# An antibody Fv against a PTS EIIB type-2 domain

The starting design is an antibody Fv whose light chain covers a largely hydrophobic patch while its heavy chain sits against an adjoining loop. Its target is a PTS EIIB type-2 domain-containing protein from Bacillota. All structures and binding effects here are model predictions, and experiments could show something different.

Target sequence: MKIACVCAMGLGSSLILRMTVETALKQLHMKDVEVEVVDTSTARGSQADIIVSSHSFCEQLSDMGVAMIEVVNYTDANYIKEQLQKILFAQ

Starting Fv: VH: EVQLQQSGAELVKPGASVKLSCTASGFTFDDYLIHWVKQRPEKGLEWIGRIAADDGDTKYDPKFQDKATITADTSSNTAYLQLSSLTSEDTAVYYCAGEDETPMGYWGQGTTLTVSS VL: DIQMTQSPASLSASVGETVTITCRASGNLFNFVAWYQQKQGKSPQLLVYNAKKLGDGVPSRFSGSGSGTQYSLKINSLQPEDFGSYYCQHDLGVLSTFGGGTKLEIK

Modelled complex:
């Protein structure tokens, strides 16, 4: 499984979002998940299963047909964990 | 060499409880999961639940939430499956399985539980 | 809950044939699918994980494929030691479910 973090901000904020996603995955005891930070054009070619980003980038990428986690607080690992569980266990 | 050694066969009466054990050797308990799996005679595999050795986190299939309790003792590298209020439906072989970087790559030999009046 | 439907329930084939076993899910499994072999009277053994990755020591005649809600195990050039039962499993680290199994019998 591949998760793409799409971030418009500088390198520091993209590392924060990646770390937050990795924290959420660790709390779920999920292994063998690739997490990468990409721009919007790379995200379209990445074959990501899940996109984690701001509202603006999730809107720009909405035509991809890929599951989206829209984040406001880039440090909120509990929110990302909850959204991952919804996507993975959604009926 | 990684090994999972399970406790011996159990013959118990309906209504009793039993505690099955699974001892790991050849790897550390850090960052792996111990799963428990039920197999009734001539039936398929049923996942009961698992425990994370590093933080003690447990997850259960809802069917087993009121039947099974999974614990671990990290000092002895041993996981336990306790089954309560036993009925004939609990007669089965119970496997433990270890997950490290690969899901359930290591399996114990199984413990036969027979619930009989 | 994600339901797993494994087919066929039983299968007969000759040595040297190629067989395919299929697992369908009620929701996307994101390639978190494993395949196990269980010979009579023995513990299960991991064959394939993450849909396509071979377990350690598993012969290359076994292969996994699929994505989304449908996954398959293929056995090329069937050998006498390959008969037994086969199970698919989704395993997300939080919850897990096995398929109903496929009994493979050698003609």

Numbering runs sequentially along each chain, and binder residues are labelled heavy or light. Heavy Leu33, Ala52 and Asp55 surround target His29, while heavy Asp31 and Asp100 make backbone hydrogen bonds with target Lys31. Light Phe30, Phe32, Leu92, Val94 and Leu95 cover a surface that includes target Met1, Leu28, Met30, Leu88 and Phe89. Light Asn50 and Lys53 hold target Asp32. Each variant is made from the best design so far, the incumbent, and compared with it.

## Around target His29

The first variant is heavy Ala52Leu + light Leu95Ile, at residues that rest against target His29 and Phe89, respectively. It is predicted to be a weaker binder than the starting design. No reliable binding mode emerges, so crowding at the histidine or a poorer fit at the phenylalanine can only be suspected.

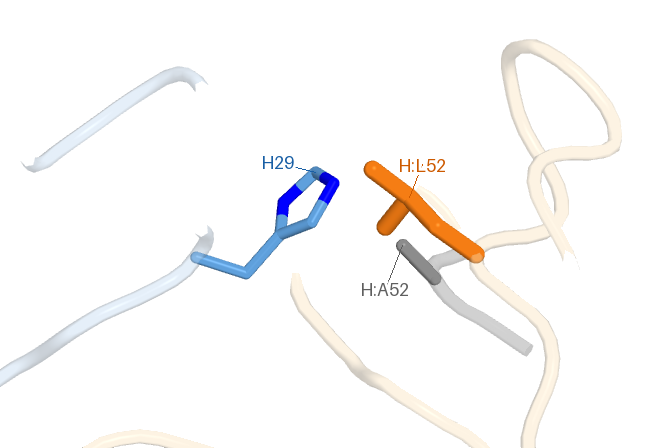
Heavy Ala52Leu beside target His29, with the old side chain gray, the new one orange and target residues blue. The close-ups each come from a single predicted structure, whose polar contacts are dashed; some don't hold up in repeat predictions, and the text doesn't count them.

Heavy Ala53Leu changes a CDR-H2 residue with no lasting target contact. It pushes predicted binding upward and joins the incumbent. The leucine makes no lasting contact either, but heavy Asp31 now hydrogen-bonds to target His29 and lies against both His29 and Lys31. The benefit is probably indirect, through the seating of neighbouring CDR-H1.

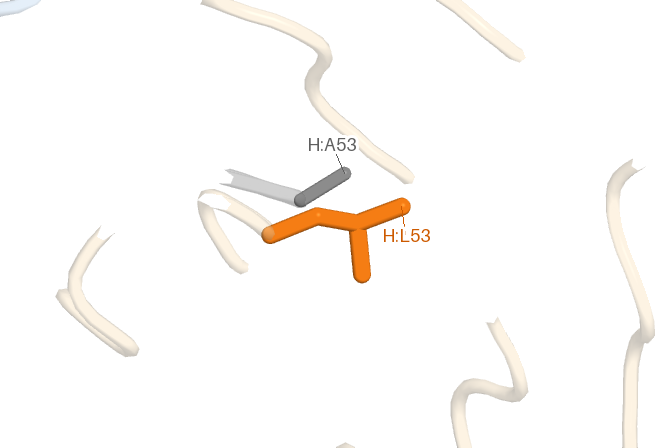
Heavy Ala53Leu, with no target residue near enough to draw.

In heavy Asp54His + light Gly27Glu, the original residues only graze target His29 and Gln91, respectively. Relative to the incumbent, predicted binding deteriorates. The histidine finds no stable partner, the glutamate just brushes target Ala90, and light Asn28 loses its backbone hydrogen bond to target Gln91. Replacing the flexible glycine may disturb CDR-L1, though the heavy mutation could also contribute.

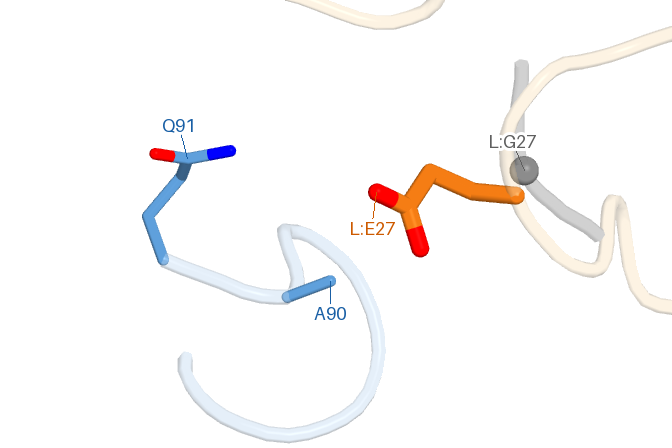
Light Gly27Glu with target Ala90 and Gln91.

Heavy Asp57Pro + Asp100Leu replaces one aspartate lying against target His29 and another making a backbone hydrogen bond with target Lys31. The variant is modelled as a much weaker binder, with no dependable placement on the target. Proline may strain the backbone, and both mutations remove polar groups beside a polar loop.

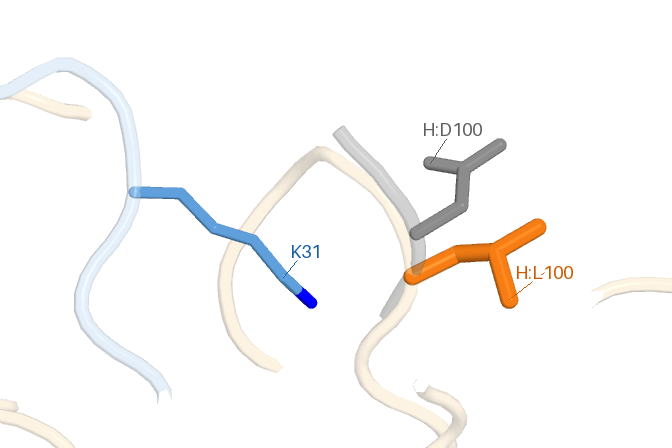
Heavy Asp100Leu with target Lys31.

## The light chain and the target's C-terminus

Next is heavy Leu33His + light Gly27Met + light Asn50Asp. The leucine touches target His29, the glycine skims target Gln91, and the asparagine hydrogen-bonds to target Asp32. Together they push predicted binding downward, and the docking becomes uncertain. Placing one carboxylate against another at target Asp32 is a plausible cost, although nothing isolates it.

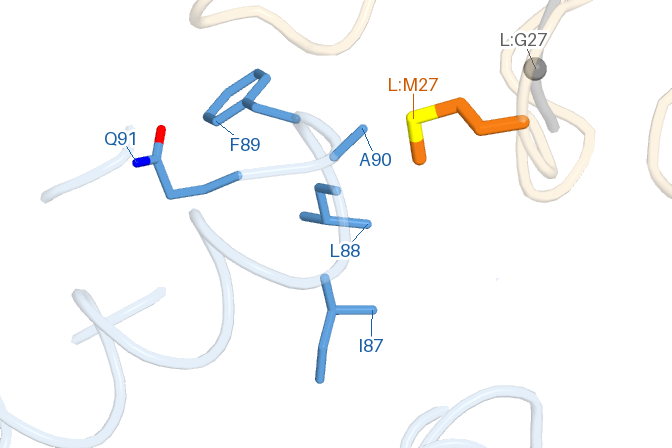
Light Gly27Met with target Ile87, Leu88, Phe89, Ala90 and Gln91.

Heavy Asp31Asn + heavy Glu101Lys + light Phe30Leu alters an aspartate engaging target His29 and Lys31, a glutamate at the fringe of Lys31, and a ring against target Met1, Asp49 and Leu88. Computed binding deteriorates. Heavy Asn31 keeps Lys31 but loses His29, heavy Lys101 has no persistent contact, and light Leu30 no longer reaches Leu88. Reduced hydrophobic coverage and a less acidic surface near the target's lysine could both matter.

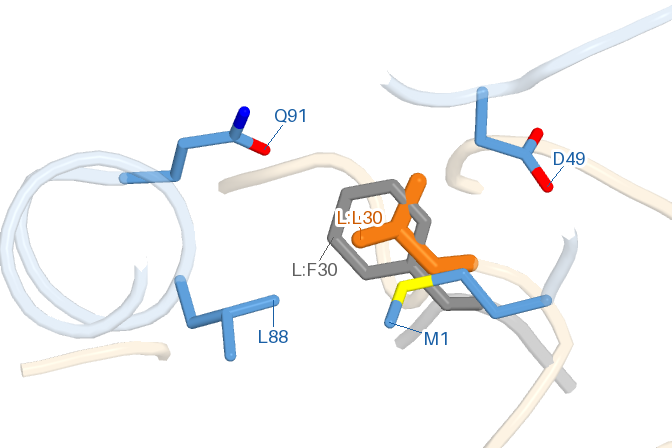
Light Phe30Leu with target Met1, Asp49, Leu88 and Gln91.

Light Asn28Arg + Leu92Thr changes an asparagine with a backbone hydrogen bond to target Gln91 and a leucine now resting on target Phe89. This variant is predicted to be a much stronger binder and becomes the incumbent. The arginine keeps the backbone bond and adds a salt bridge to target Asp49, while the threonine touches both Leu88 and Phe89. Light Ile2 and His90 also reach Phe89, and light Phe32 reaches Leu88. The smaller threonine may let the target's helix settle closer, though the arginine may share the credit.

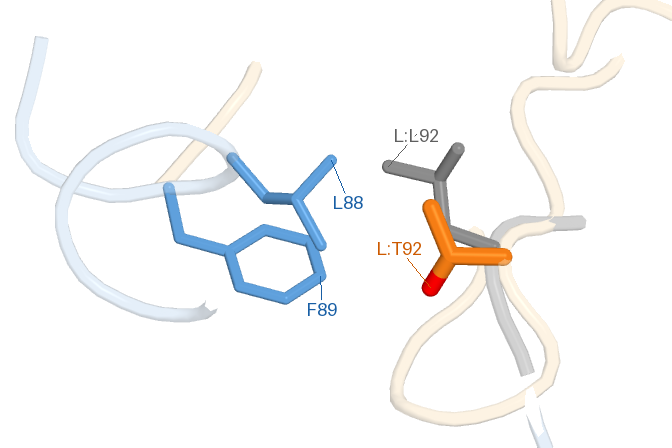
Light Leu92Thr with target Leu88 and Phe89.

## The margins of the contact surface

Heavy Glu101Leu + light Gly93Leu involves two marginal contacts, the glutamate with target Lys31 and the glycine with target Leu28 and His29. The pair pushes predicted binding sharply downward. Heavy Leu101 remains marginal, whereas light Leu93 meets target Leu28, Met30, Gln85 and Leu88. Meanwhile light Ile2 loses target Phe89, and light Phe32 loses target Val33 and Leu88. The added bulk seems to act as a wedge, making its own contacts at the expense of existing ones.

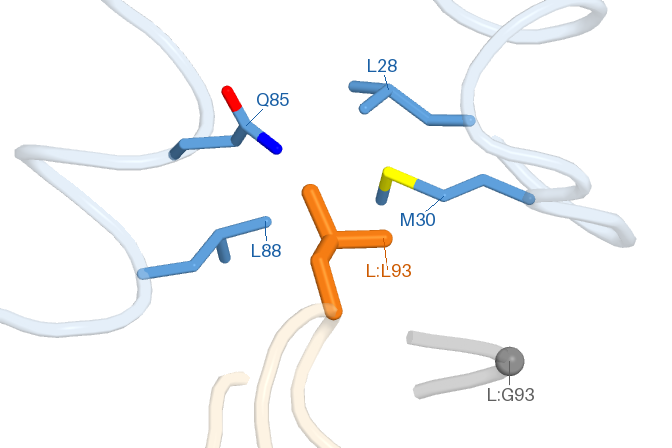
Light Gly93Leu with target Leu28, Met30, Gln85 and Leu88, the old binder superimposed on the new arrangement.

Heavy Asp57His + light Asn50Phe replaces the aspartate against target His29 and the asparagine hydrogen-bonded to target Asp32. Against the incumbent, modelled binding deteriorates. The new histidine only grazes His29, and the phenylalanine lies against Asp32 without the hydrogen bond. A nonpolar ring is probably a poor substitute for an amide beside a carboxylate.

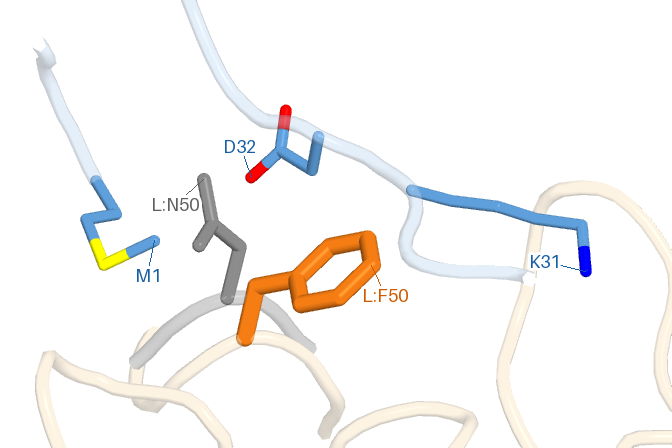
Light Asn50Phe with target Met1, Lys31 and Asp32.

Then comes heavy Asp54Glu + light Arg28Asn + light Leu29Ala. The aspartate brushes target His29, the arginine bonds to target Asp49 and Gln91, and the leucine has no regular contact. The variant is predicted to be a stronger binder, and all three mutations carry forward. Heavy Glu54 forms a salt bridge with target Lys26, presumably thanks to its extra methylene. The restored light Asn28 only skims target Leu88 and Ala90, light Ala29 stays out of contact, and light Asn50 sits less closely against target Asp32. The arginine's salt bridge is dispensable in this combination.

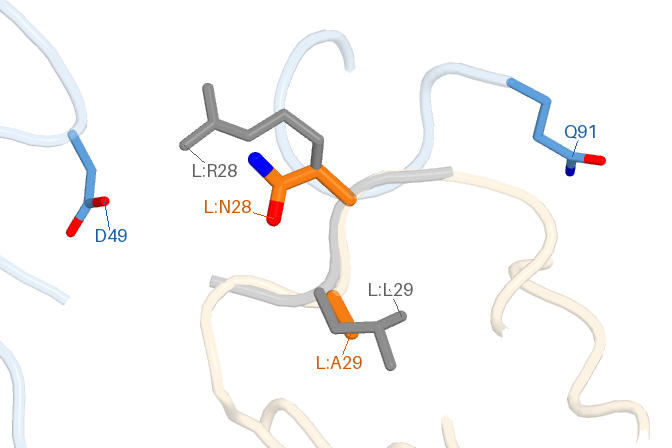
Light Arg28Asn + Leu29Ala with target Asp49 and Gln91.

## The hydrophobic patch at target Leu88 and Phe89

Light Gly93Ser + Leu95Pro changes the glycine near target Leu28 and His29 and the leucine against target Phe89. It pushes predicted binding steeply downward, leaving no well-defined complex. Both mutations restrict the backbone and might reshape CDR-L3, which supplies much of the cover for Phe89.

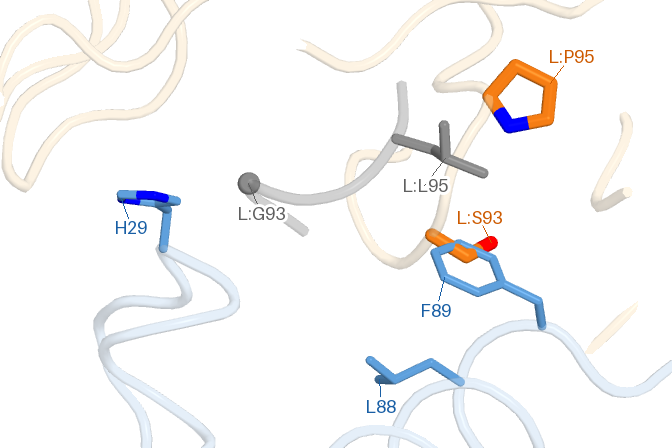
Light Gly93Ser + Leu95Pro with target His29, Leu88 and Phe89, the variant superimposed on the earlier design's arrangement.

In light Ala29Leu + Thr92Asn, the alanine has no stable target contact and the threonine touches target Phe89. Predicted binding deteriorates greatly. Light Leu29 remains out of contact, and light Asn92 leaves Phe89 and only grazes target Met30 and Leu88. Light Ile2 also loses Phe89, and light Asp1 and Ser26 lose hydrogen bonds to target Gln91, although light Asn28 regains one. Since earlier incumbents carried light Leu29, I suspect the asparagine, which offers this hydrophobic site an amide in place of threonine's methyl group.

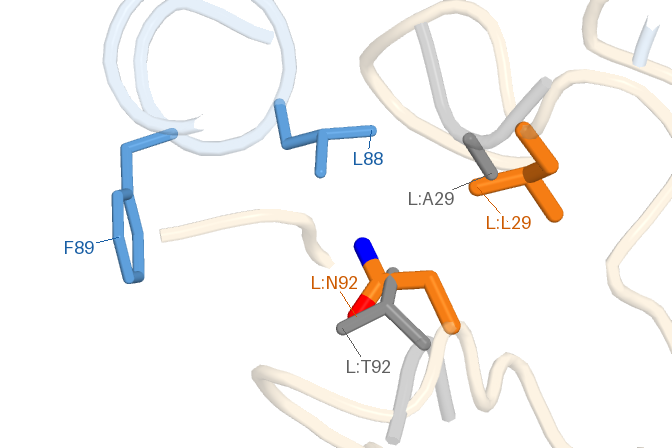
Light Thr92Asn + Ala29Leu with target Leu88 and Phe89.

Light Phe32Tyr adds a hydroxyl to a ring nestled among target Met1, Met30, Val33 and Leu88. The variant is predicted to be about as effective a binder as the incumbent, which stays in place. Of those partners the tyrosine keeps only Met1, but it hydrogen-bonds to the backbone of target Lys31. Heavy Leu33 gains contact with Lys31 and light Ser26 with target Gln91, while light Val94 loses Met30. The gains apparently offset the lost hydrophobic contact.

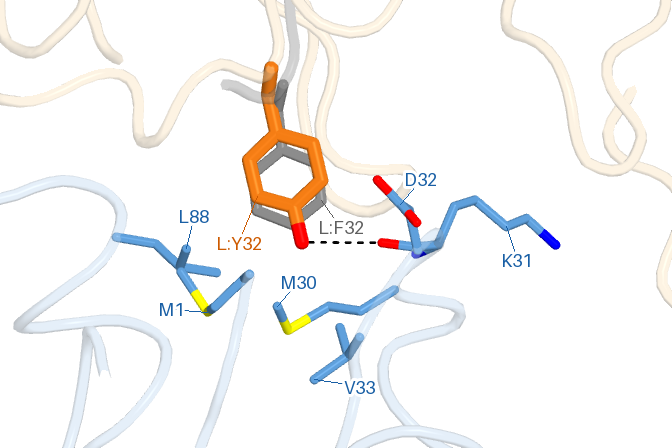
Light Phe32Tyr with target Met1, Met30, Lys31, Asp32, Val33 and Leu88.

Heavy Asp31Asn + light Phe32Val changes that same ring and an aspartate that now salt-bridges target Lys31 as well as hydrogen-bonding to His29. This pushes computed binding far downward. The asparagine retains only the backbone bond with Lys31, and the valine scarcely reaches target Met1. Heavy Glu54 loses its salt bridge, and light Ile2 and His90 lose target Phe89. Both sides of the interface loosen, probably reflecting the missing charge and the missing ring.

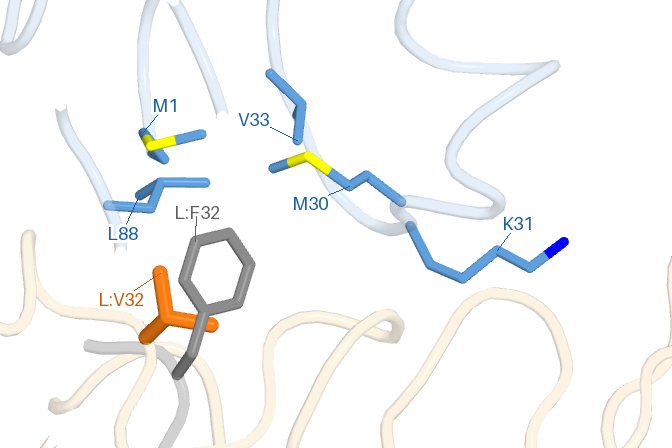
Light Phe32Val with target Met1, Met30, Lys31, Val33 and Leu88.

## The target loop from His29 to Asp32

Heavy Arg50Ser + heavy Asp57Gly + light Asn50Tyr replaces an arginine skirting target Leu28 and His29, the aspartate against His29, and the asparagine bonded to target Asp32. Modelled binding deteriorates severely, and the Fv has no trustworthy placement. Removing support around the histidine or adding bulk beside Asp32 could be responsible.

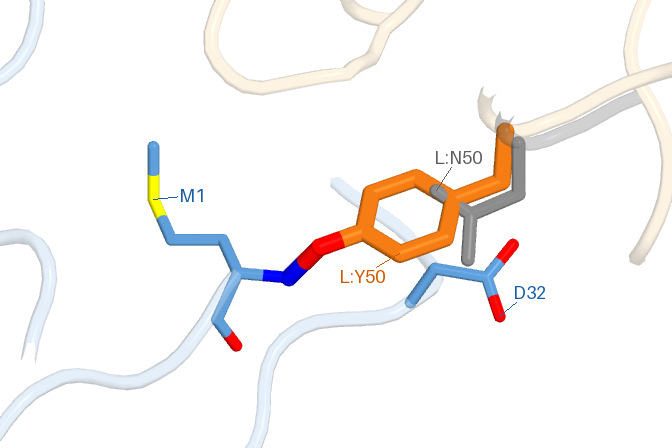
Light Asn50Tyr with target Met1 and Asp32.

In heavy Leu33Phe + heavy Asp100Lys + light Gly93Glu, the leucine touches target His29, the aspartate now only brushes target Lys31, and the glycine grazes target Leu28 and His29. The variant is predicted to be a far weaker binder. Its docking is too uncertain to read, but this fits the earlier hints that light position 93 has little room.

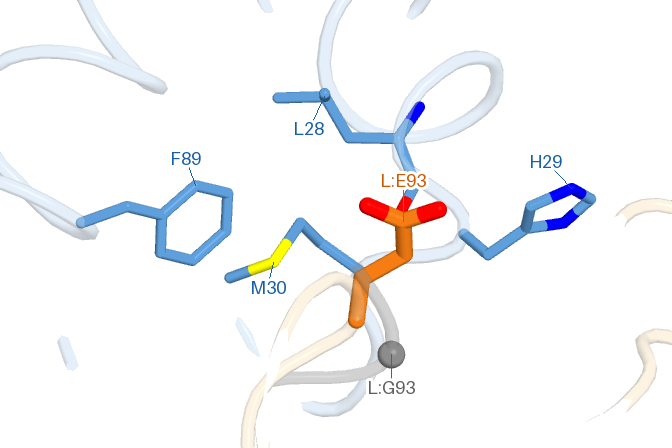
Light Gly93Glu with target Leu28, His29, Met30 and Phe89.

Heavy Ala52Ile + Asp57Leu puts branched hydrophobic side chains at two positions that touch target His29. It pushes predicted binding strongly downward, with no reliable geometry to inspect. As with leucine at heavy position 52, the histidine may be crowded, and it also loses an acidic neighbour.

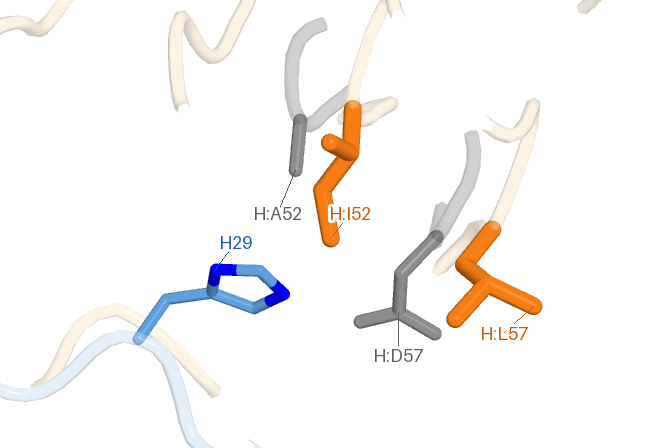
Heavy Ala52Ile + Asp57Leu with target His29.

Heavy Asp100Arg reverses a charge at the fringe of target Lys31. Predicted binding persists essentially unchanged, and the incumbent stays. The arginine is equally peripheral, although heavy Asp31 loses its backbone bond with Lys31. This tolerance suggests that the earlier losses involving heavy position 100 owed more to the accompanying mutations than to removal of its negative charge.

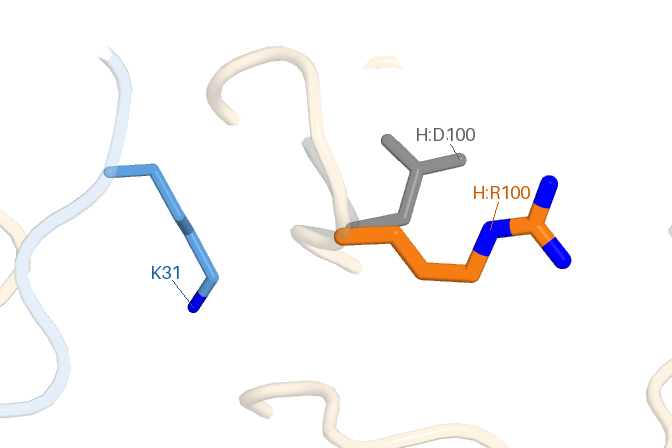
Heavy Asp100Arg with target Lys31.

## The interface as a whole

The best design carries heavy Ala53Leu + Asp54Glu and light Leu29Ala + Leu92Thr, with light Asn28 back as it began. It is predicted to bind far better than the starting Fv, through a confidently modelled interface.

Final Fv: VH: EVQLQQSGAELVKPGASVKLSCTASGFTFDDYLIHWVKQRPEKGLEWIGRIALEDGDTKYDPKFQDKATITADTSSNTAYLQLSSLTSEDTAVYYCAGEDETPMGYWGQGTTLTVSS VL: DIQMTQSPASLSASVGETVTITCRASGNAFNFVAWYQQKQGKSPQLLVYNAKKLGDGVPSRFSGSGSGTQYSLKINSLQPEDFGSYYCQHDTGVLSTFGGGTKLEIK

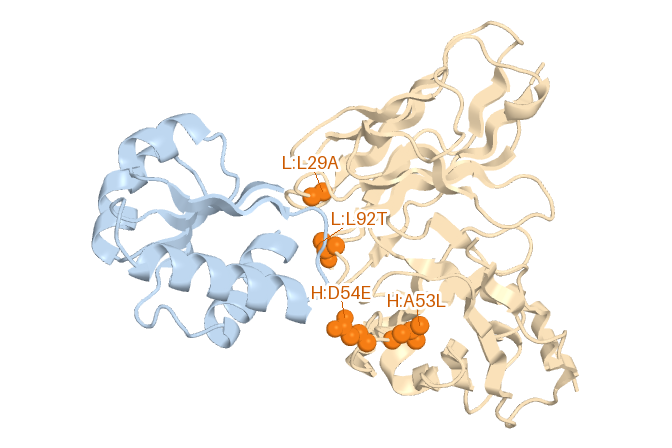
The final complex, with the target pale blue, the binder pale orange and side chains that differ from the start as orange spheres.

The predictions favor close hydrophobic coverage by the light chain. Aromatic rings at light positions 30 and 32 suit target Met1 and Leu88, with tyrosine an acceptable alternative at 32. Light Ile2, His90, Thr92, Val94 and Leu95 enclose target Phe89, apparently helped by a compact side chain at 92 and glycine at 93.

Along the target's polar edge, they favor acids at heavy 31 for His29 and Lys31, and a long acid at heavy 54 for Lys26. Heavy Leu33, the small Ala52, Asp55 and Asp57 complete the site for His29, and heavy Leu53 seems to help indirectly. Target Asp32 is suited by a hydrogen-bond donor and a positive charge, supplied by light Asn50 and Lys53.

The predictions argue against bulk at heavy 52 or light 93, shrinking the light-chain aromatics, replacing heavy Asp31 or Asp57, and putting an acid or a ring at light 50. Those changes were all tested in combination, so each warning is an inference about a single position.